Side-chain swaps in a minibinder against an acylphosphatase

This site on an acylphosphatase from Alphaproteobacteria poses a mixed chemical problem: a binder must fit against glycine-containing loops, a helix and nearby strands, where nonpolar side chains lie among charges of both signs. All structures here are computed, as is every verdict on whether a swap strengthens, weakens or preserves binding; none is measured.

Target sequence: MSETRRVFRITVRGRVQGVGFRAFVAREAGRLALAGWARNCDDGAVEIVAAGPQGALQALVEAARRGPPAGRVDDLRAEETNEAALVERRGDLEF

Starting minibinder, 87 residues: SLEDLPPEERERLKQAVKGILFGLMAIALEESKALREKLAEDPNDEEVRRKIAAVDAIHKILDRAQDIVEKAFARAEEIARRRAEQQ

The binder presents two helices. On the first, F22, M25 and L29 gather around target A23, while K18 reaches the backbone of target G91 and D92. On the second, H59 rests on target V19, and D63 and D67 pair with target R22. Each round begins from the best design so far and is compared with it.

In round 1, L29D is a predicted gain for binding. The leucine, on the first helix, lies against target G20, A23 and F24; aspartate instead forms a salt bridge with target R27 and touches P69. Binder E30 gives up its own bridge to that arginine, while binder M25 and K33 gain contact with target G20 and P69, respectively. Position 29 may be the better place from which to offer a negative charge. D29 is carried forward.

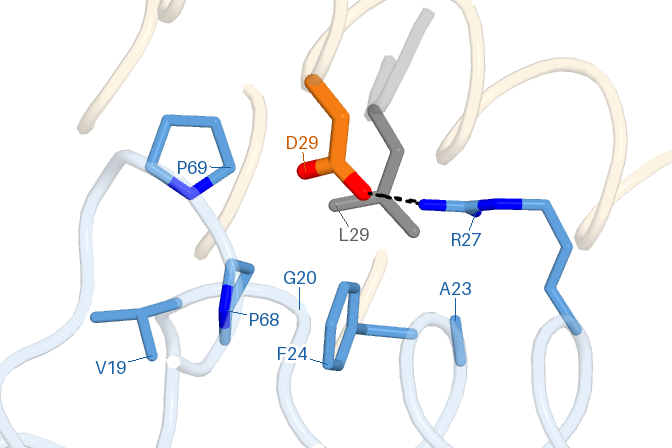
L29D beside target F24, R27 and P69, with the old side chain gray, the new one orange and target residues blue. In every panel, a dashed line is a polar contact in that particular model; some don't hold up in repeat predictions, and the text doesn't count them.

Round 2 makes D63I, and predicted binding is sharply reduced. On the second helix, the aspartate lies against target G18, pairs with R22 and hydrogen-bonds to N40. Isoleucine offers neither charge nor side-chain hydrogen bonds, a likely cause, although the variant cannot be placed reliably on the target.

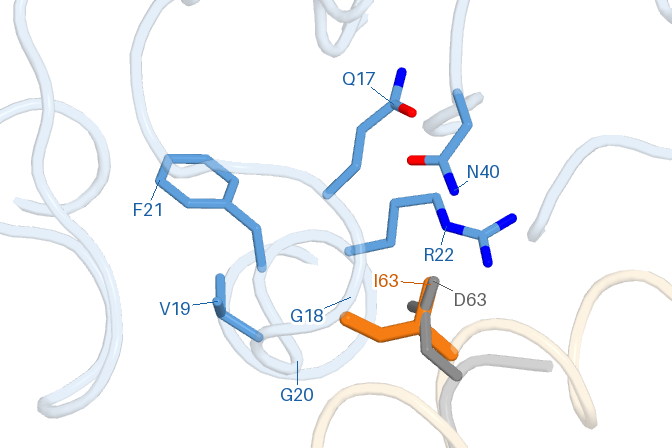
D63I laid onto the earlier design's pose, with target G18, R22 and N40.

The F22L variant of round 3 is predicted to be a far better binder than the best design so far. Phenylalanine on the first helix contacts target A26 and L93, whereas leucine settles against target A23 and A26, and binder K18 now meets target L93. The smaller nonpolar side chain probably fits the alanine face of the target helix more comfortably. L22 is kept.

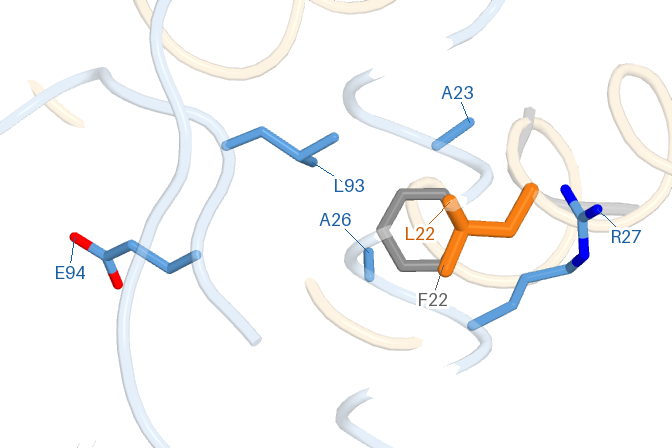
F22L with target A23, A26, R27 and L93.

In round 4, E70F is a computed gain for binding. This second-helix glutamate sits against target D92 and L93, and phenylalanine retains the L93 contact. Removing an acid from beside another acid, while offering the leucine a nonpolar ring, plausibly outweighs the loss of a backbone hydrogen bond between binder D63 and target R22. F70 joins D29 and L22.

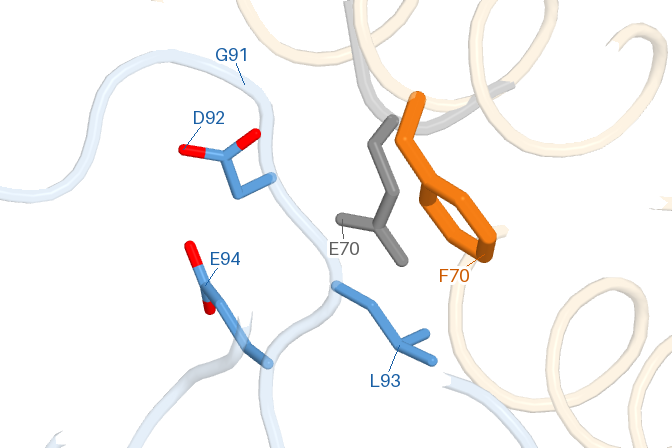
E70F with target D92, L93 and E94.

Binding after R36H, in round 5, is predicted to fall. The first-helix arginine lies along target P69 and A70, close to the like charge of target R15. Histidine only grazes P69, suggesting that the long side chain's packing is worth more than relief from repulsion. R36 stays.

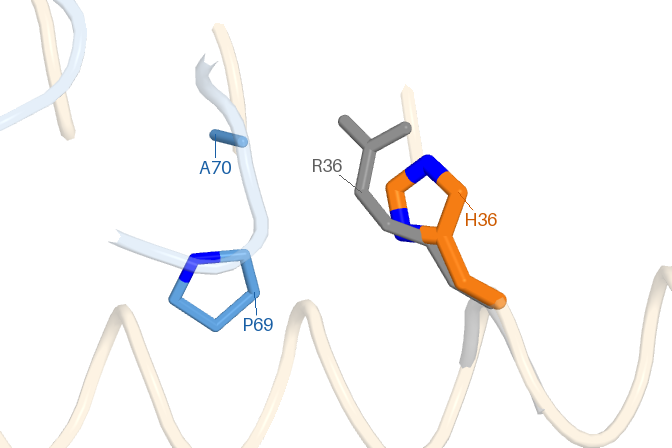
R36H with target P69 and A70.

Round 6 combines K60H, F70V and A74H on the second helix, giving a worse predicted binder than the best design so far. H60 hydrogen-bonds to the backbone of target G18, which lysine only brushes. V70 touches target D92 as well as L93, and position 74 trades a marginal contact with target G91 for one with R90. Losing the aromatic ring may matter, but the swaps cannot be judged separately, and none is kept.

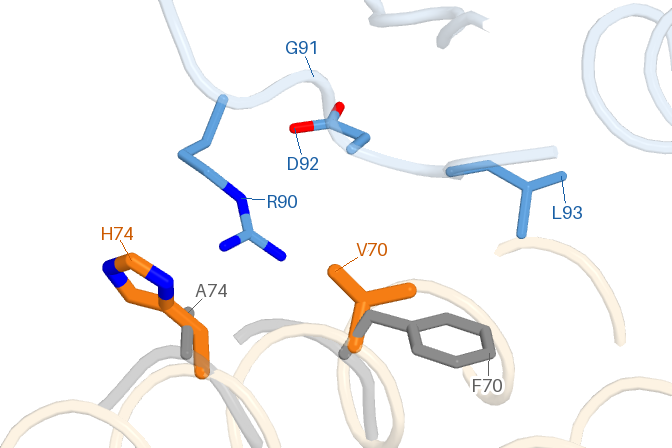
F70V and A74H with target R90, G91, D92 and L93.

In round 7, M25R, K60A and Q66R together are a large predicted loss for binding. Beforehand, binder M25 covers target G20 and A23, binder K60 skims target G18, and binder Q66 lightly touches target R22, A23 and L93. The variant has no dependable modelled arrangement. New arginines might be repelled by target R22 and R27, but no single swap can be blamed.

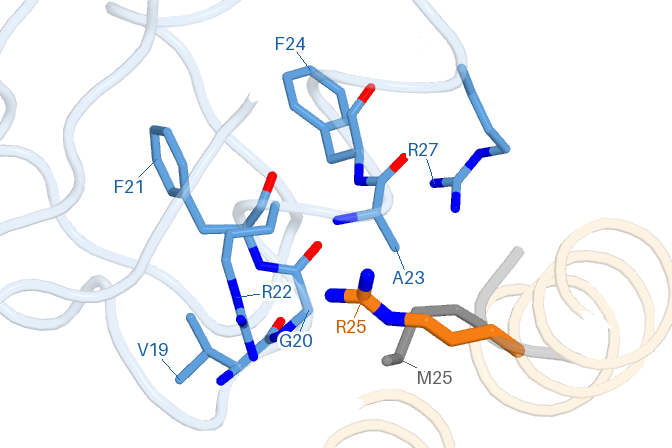
M25R laid onto the earlier design's pose, with target G20, R22, A23 and R27.

Round 8 makes M25Q, and computed binding is about unchanged. Glutamine preserves methionine's contact with target A23 but not G20, and binder R36 slips off target P69. This first-helix position appears not to require a nonpolar side chain. With no clear gain, M25 remains.

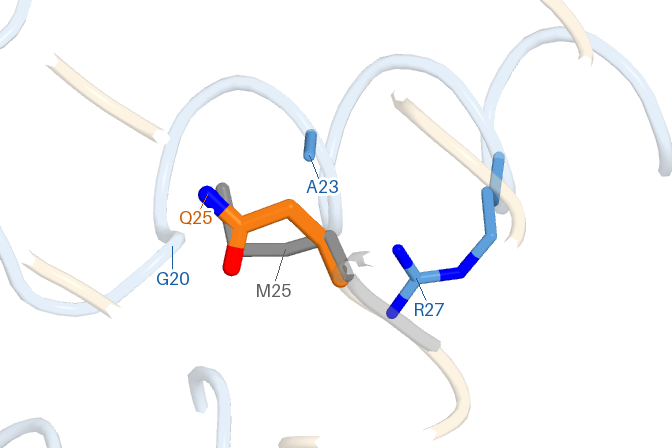
M25Q with target G20, A23 and R27.

The D63W variant of round 9 is modelled as a far worse binder than the best design so far. Aspartate fits against target G18 and pairs with R22; with tryptophan, no trustworthy placement emerges. As with isoleucine, a larger, uncharged group seems unable to substitute for the compact carboxylate.

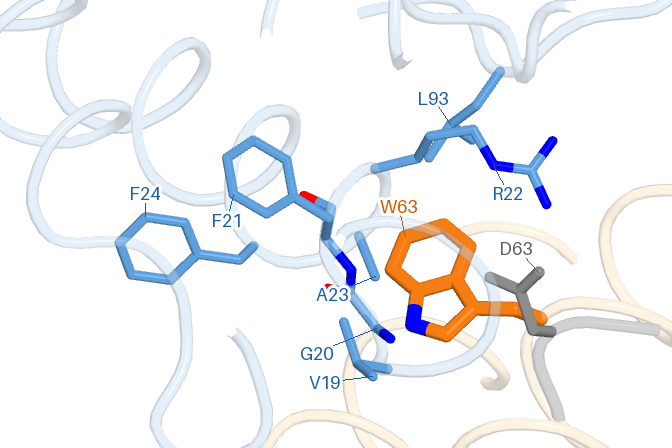
D63W laid onto the earlier design's pose, with target V19, G20 and R22.

In round 10, D29M is a large loss for predicted binding. Methionine reaches target A23 and F24, much as the starting leucine does, but forfeits the R27 salt bridge and the P69 contact. Binder L22 and A26 also lose hold of target R27, so the aspartate may help position that arginine for its neighbours.

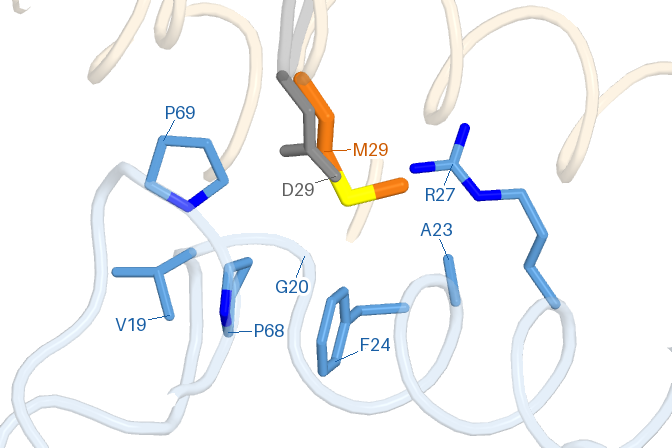
D29M with target A23, F24, R27 and P69.

Binding after D29V, in round 11, is expected to be greatly reduced. Valine still touches target P69, but the salt bridge disappears and binder L22 leaves target A26 and R27 while gaining L93. Because valine is near aspartate in size, this points to charge as the important property. D29 stays.

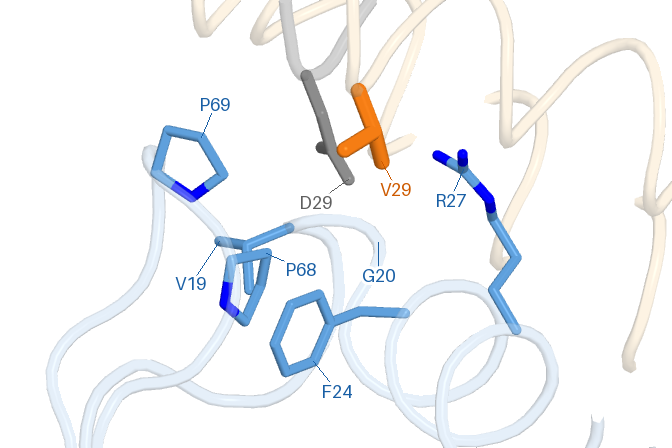
D29V with target F24, R27 and P69.

The L22M variant of round 12 is a worse predicted binder than the best design so far. In that design, leucine nestles against target A23, A26 and R27, with a backbone hydrogen bond to R27. Methionine retains only the alanine contacts. Its flexible, unbranched chain may reproduce leucine's nonpolar character without its shape.

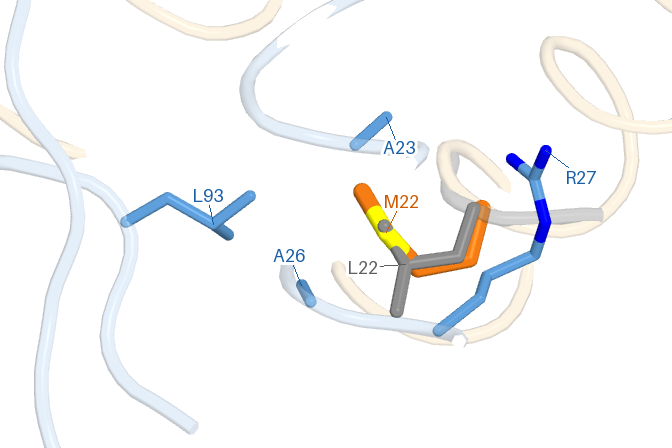
L22M with target A23, A26 and R27.

In round 13, M25E is essentially binding-neutral in the prediction. Like glutamine, glutamate keeps target A23 and loses G20, while binder D63 regains its backbone hydrogen bond with target R22. The new acid forms no salt bridge with nearby target R27, which may be why its charge brings no advantage. The swap is not adopted.

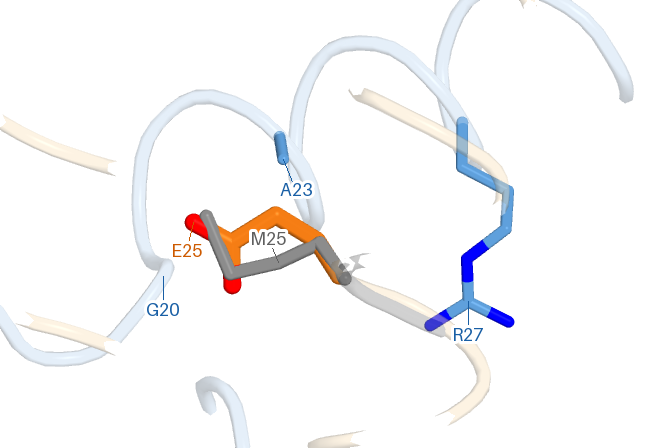
M25E with target G20, A23 and R27.

Round 14 makes L22Q, and modelled binding drops steeply. Leucine's close fit on the target helix gives way to glancing contacts with target A26, R27 and L93. Binder K18 and R36 also lose their packing against target L93 and P69, respectively. A polar amide is probably a poor partner for the target's alanine methyl groups.

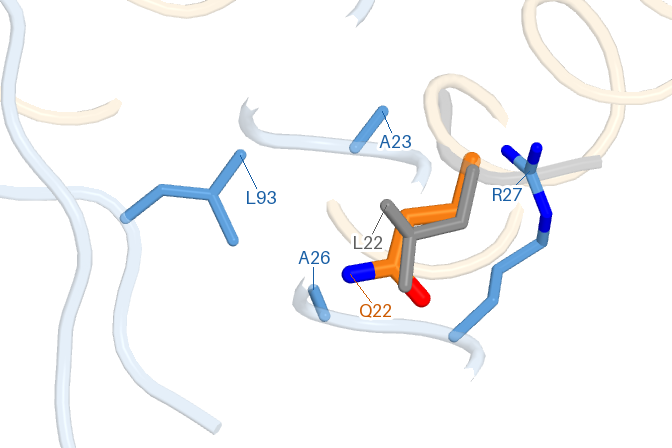
L22Q with target A23, A26, R27 and L93.

Round 15 combines D29K, D56S and H59F, and the variant is predicted to bind far worse than the best design so far. The swaps remove the acids paired with target R27 and R15 and enlarge the ring resting on target V19. The resulting complex is too uncertain for new contacts to be read. Charge reversal at binder position 29 is a reasonable suspect, given the single swaps there, but its share is not isolated.

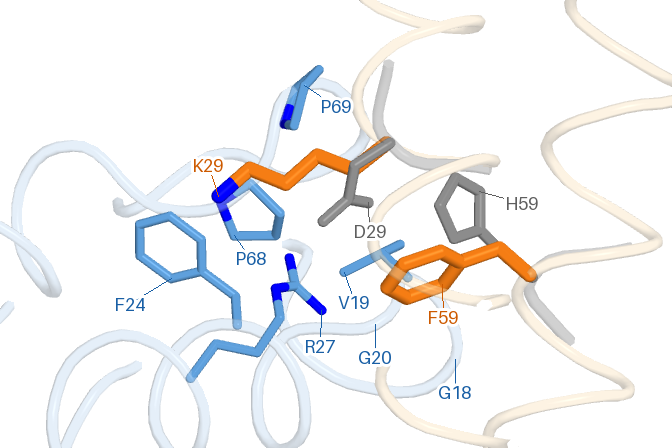
D29K and H59F laid onto the earlier design's pose, with target V19, R27 and P69.

In round 16, L22T is a large computed loss for binding. Threonine touches target R27 but loses leucine's contacts with target A23 and A26, along with the backbone hydrogen bond. It is probably too short and polar to cover the patch, and its branching next to the backbone is generally unfavorable in a helix. L22 stays.

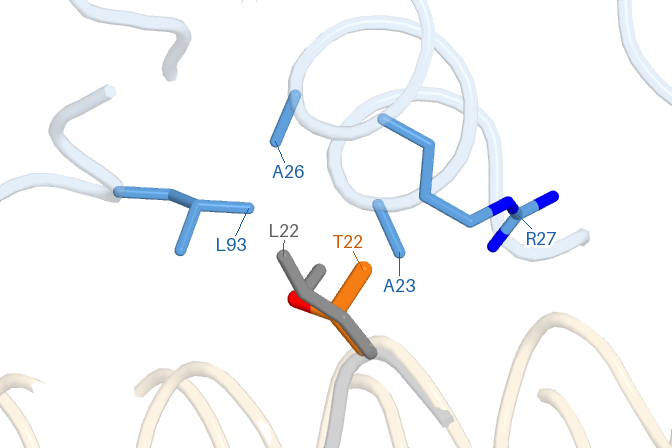
L22T with target A23, A26 and R27.

Binding after the binder swap A26I, in round 17, is predicted to be much weaker. Both side chains contact target R27 from the first helix, but with isoleucine present, binder L22 loses its packing and backbone hydrogen bond to that arginine. The extra bulk may displace it, and alanine is retained.

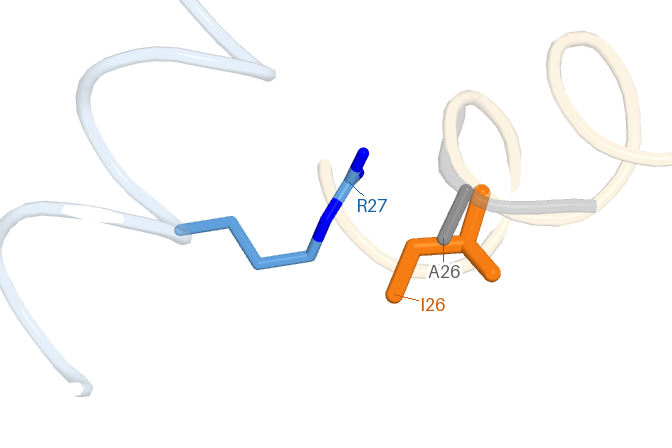
Binder A26I with target R27.

Round 18 combines M25S, H59L and Q66I, giving a better predicted binder than the best design so far. Serine only skims target G20 and A23, which methionine covers. Leucine takes over histidine's contact with target V19, and isoleucine rests against target L93, which glutamine hardly reaches. Binder D63 gains backbone hydrogen bonds with target G18 and R22, and binder F70 adds contact with target D92. The second helix may be seated better, although credit belongs to the combination. All three swaps are kept.

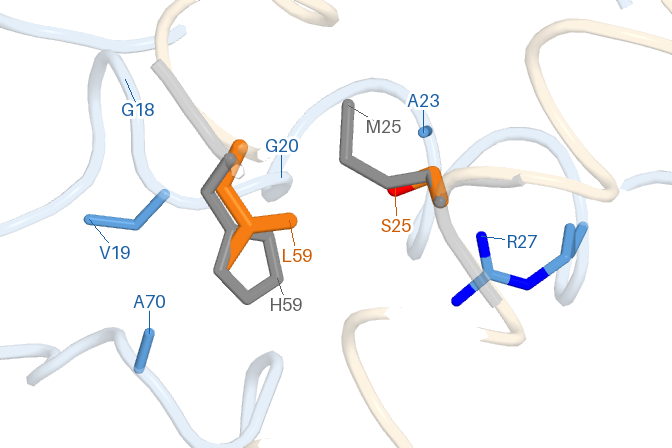
H59L and M25S with target V19, G20, A23 and R27.

The best design overall carries L22, S25, D29, L59, I66 and F70 in place of the starting residues. It is predicted to bind far better than the start, and its interface is modelled with confidence.

Final sequence: SLEDLPPEERERLKQAVKGILLGLSAIADEESKALREKLAEDPNDEEVRRKIAAVDAILKILDRAIDIVFKAFARAEEIARRRAEQQ

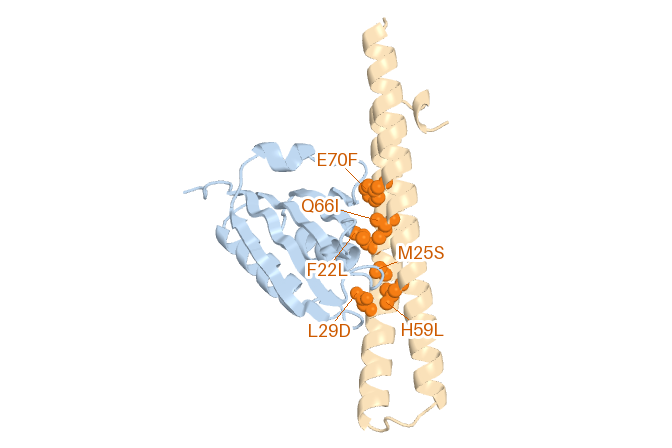
The whole final complex, with the target pale blue, the binder pale orange and side chains that differ from the start as orange spheres.

The predictions favor a binder that meets this target's arginines with precisely placed acids. Binder D29 pairs with target R27, and binder D63 engages target R22, G18 and N40. Binder D56 and D67 add salt bridges to target R15 and R22, respectively, though neither is tested alone. Against the target helix, leucine is the best residue tried at binder position 22, and alanine is strongly preferred to isoleucine at 26.

Around this core, the predictions favor binder F70 against target L93 and the long binder R36 beside target A70. Nonpolar binder L59 and I66, facing target V19 and L93, are supported only as a set with S25, at a position that also tolerates glutamine or glutamate. The changes to avoid are nonpolar replacements for the acids at binder positions 29 and 63, polar or aromatic side chains at 22, added bulk at 26 and, less certainly, new positive charges facing the target's arginines.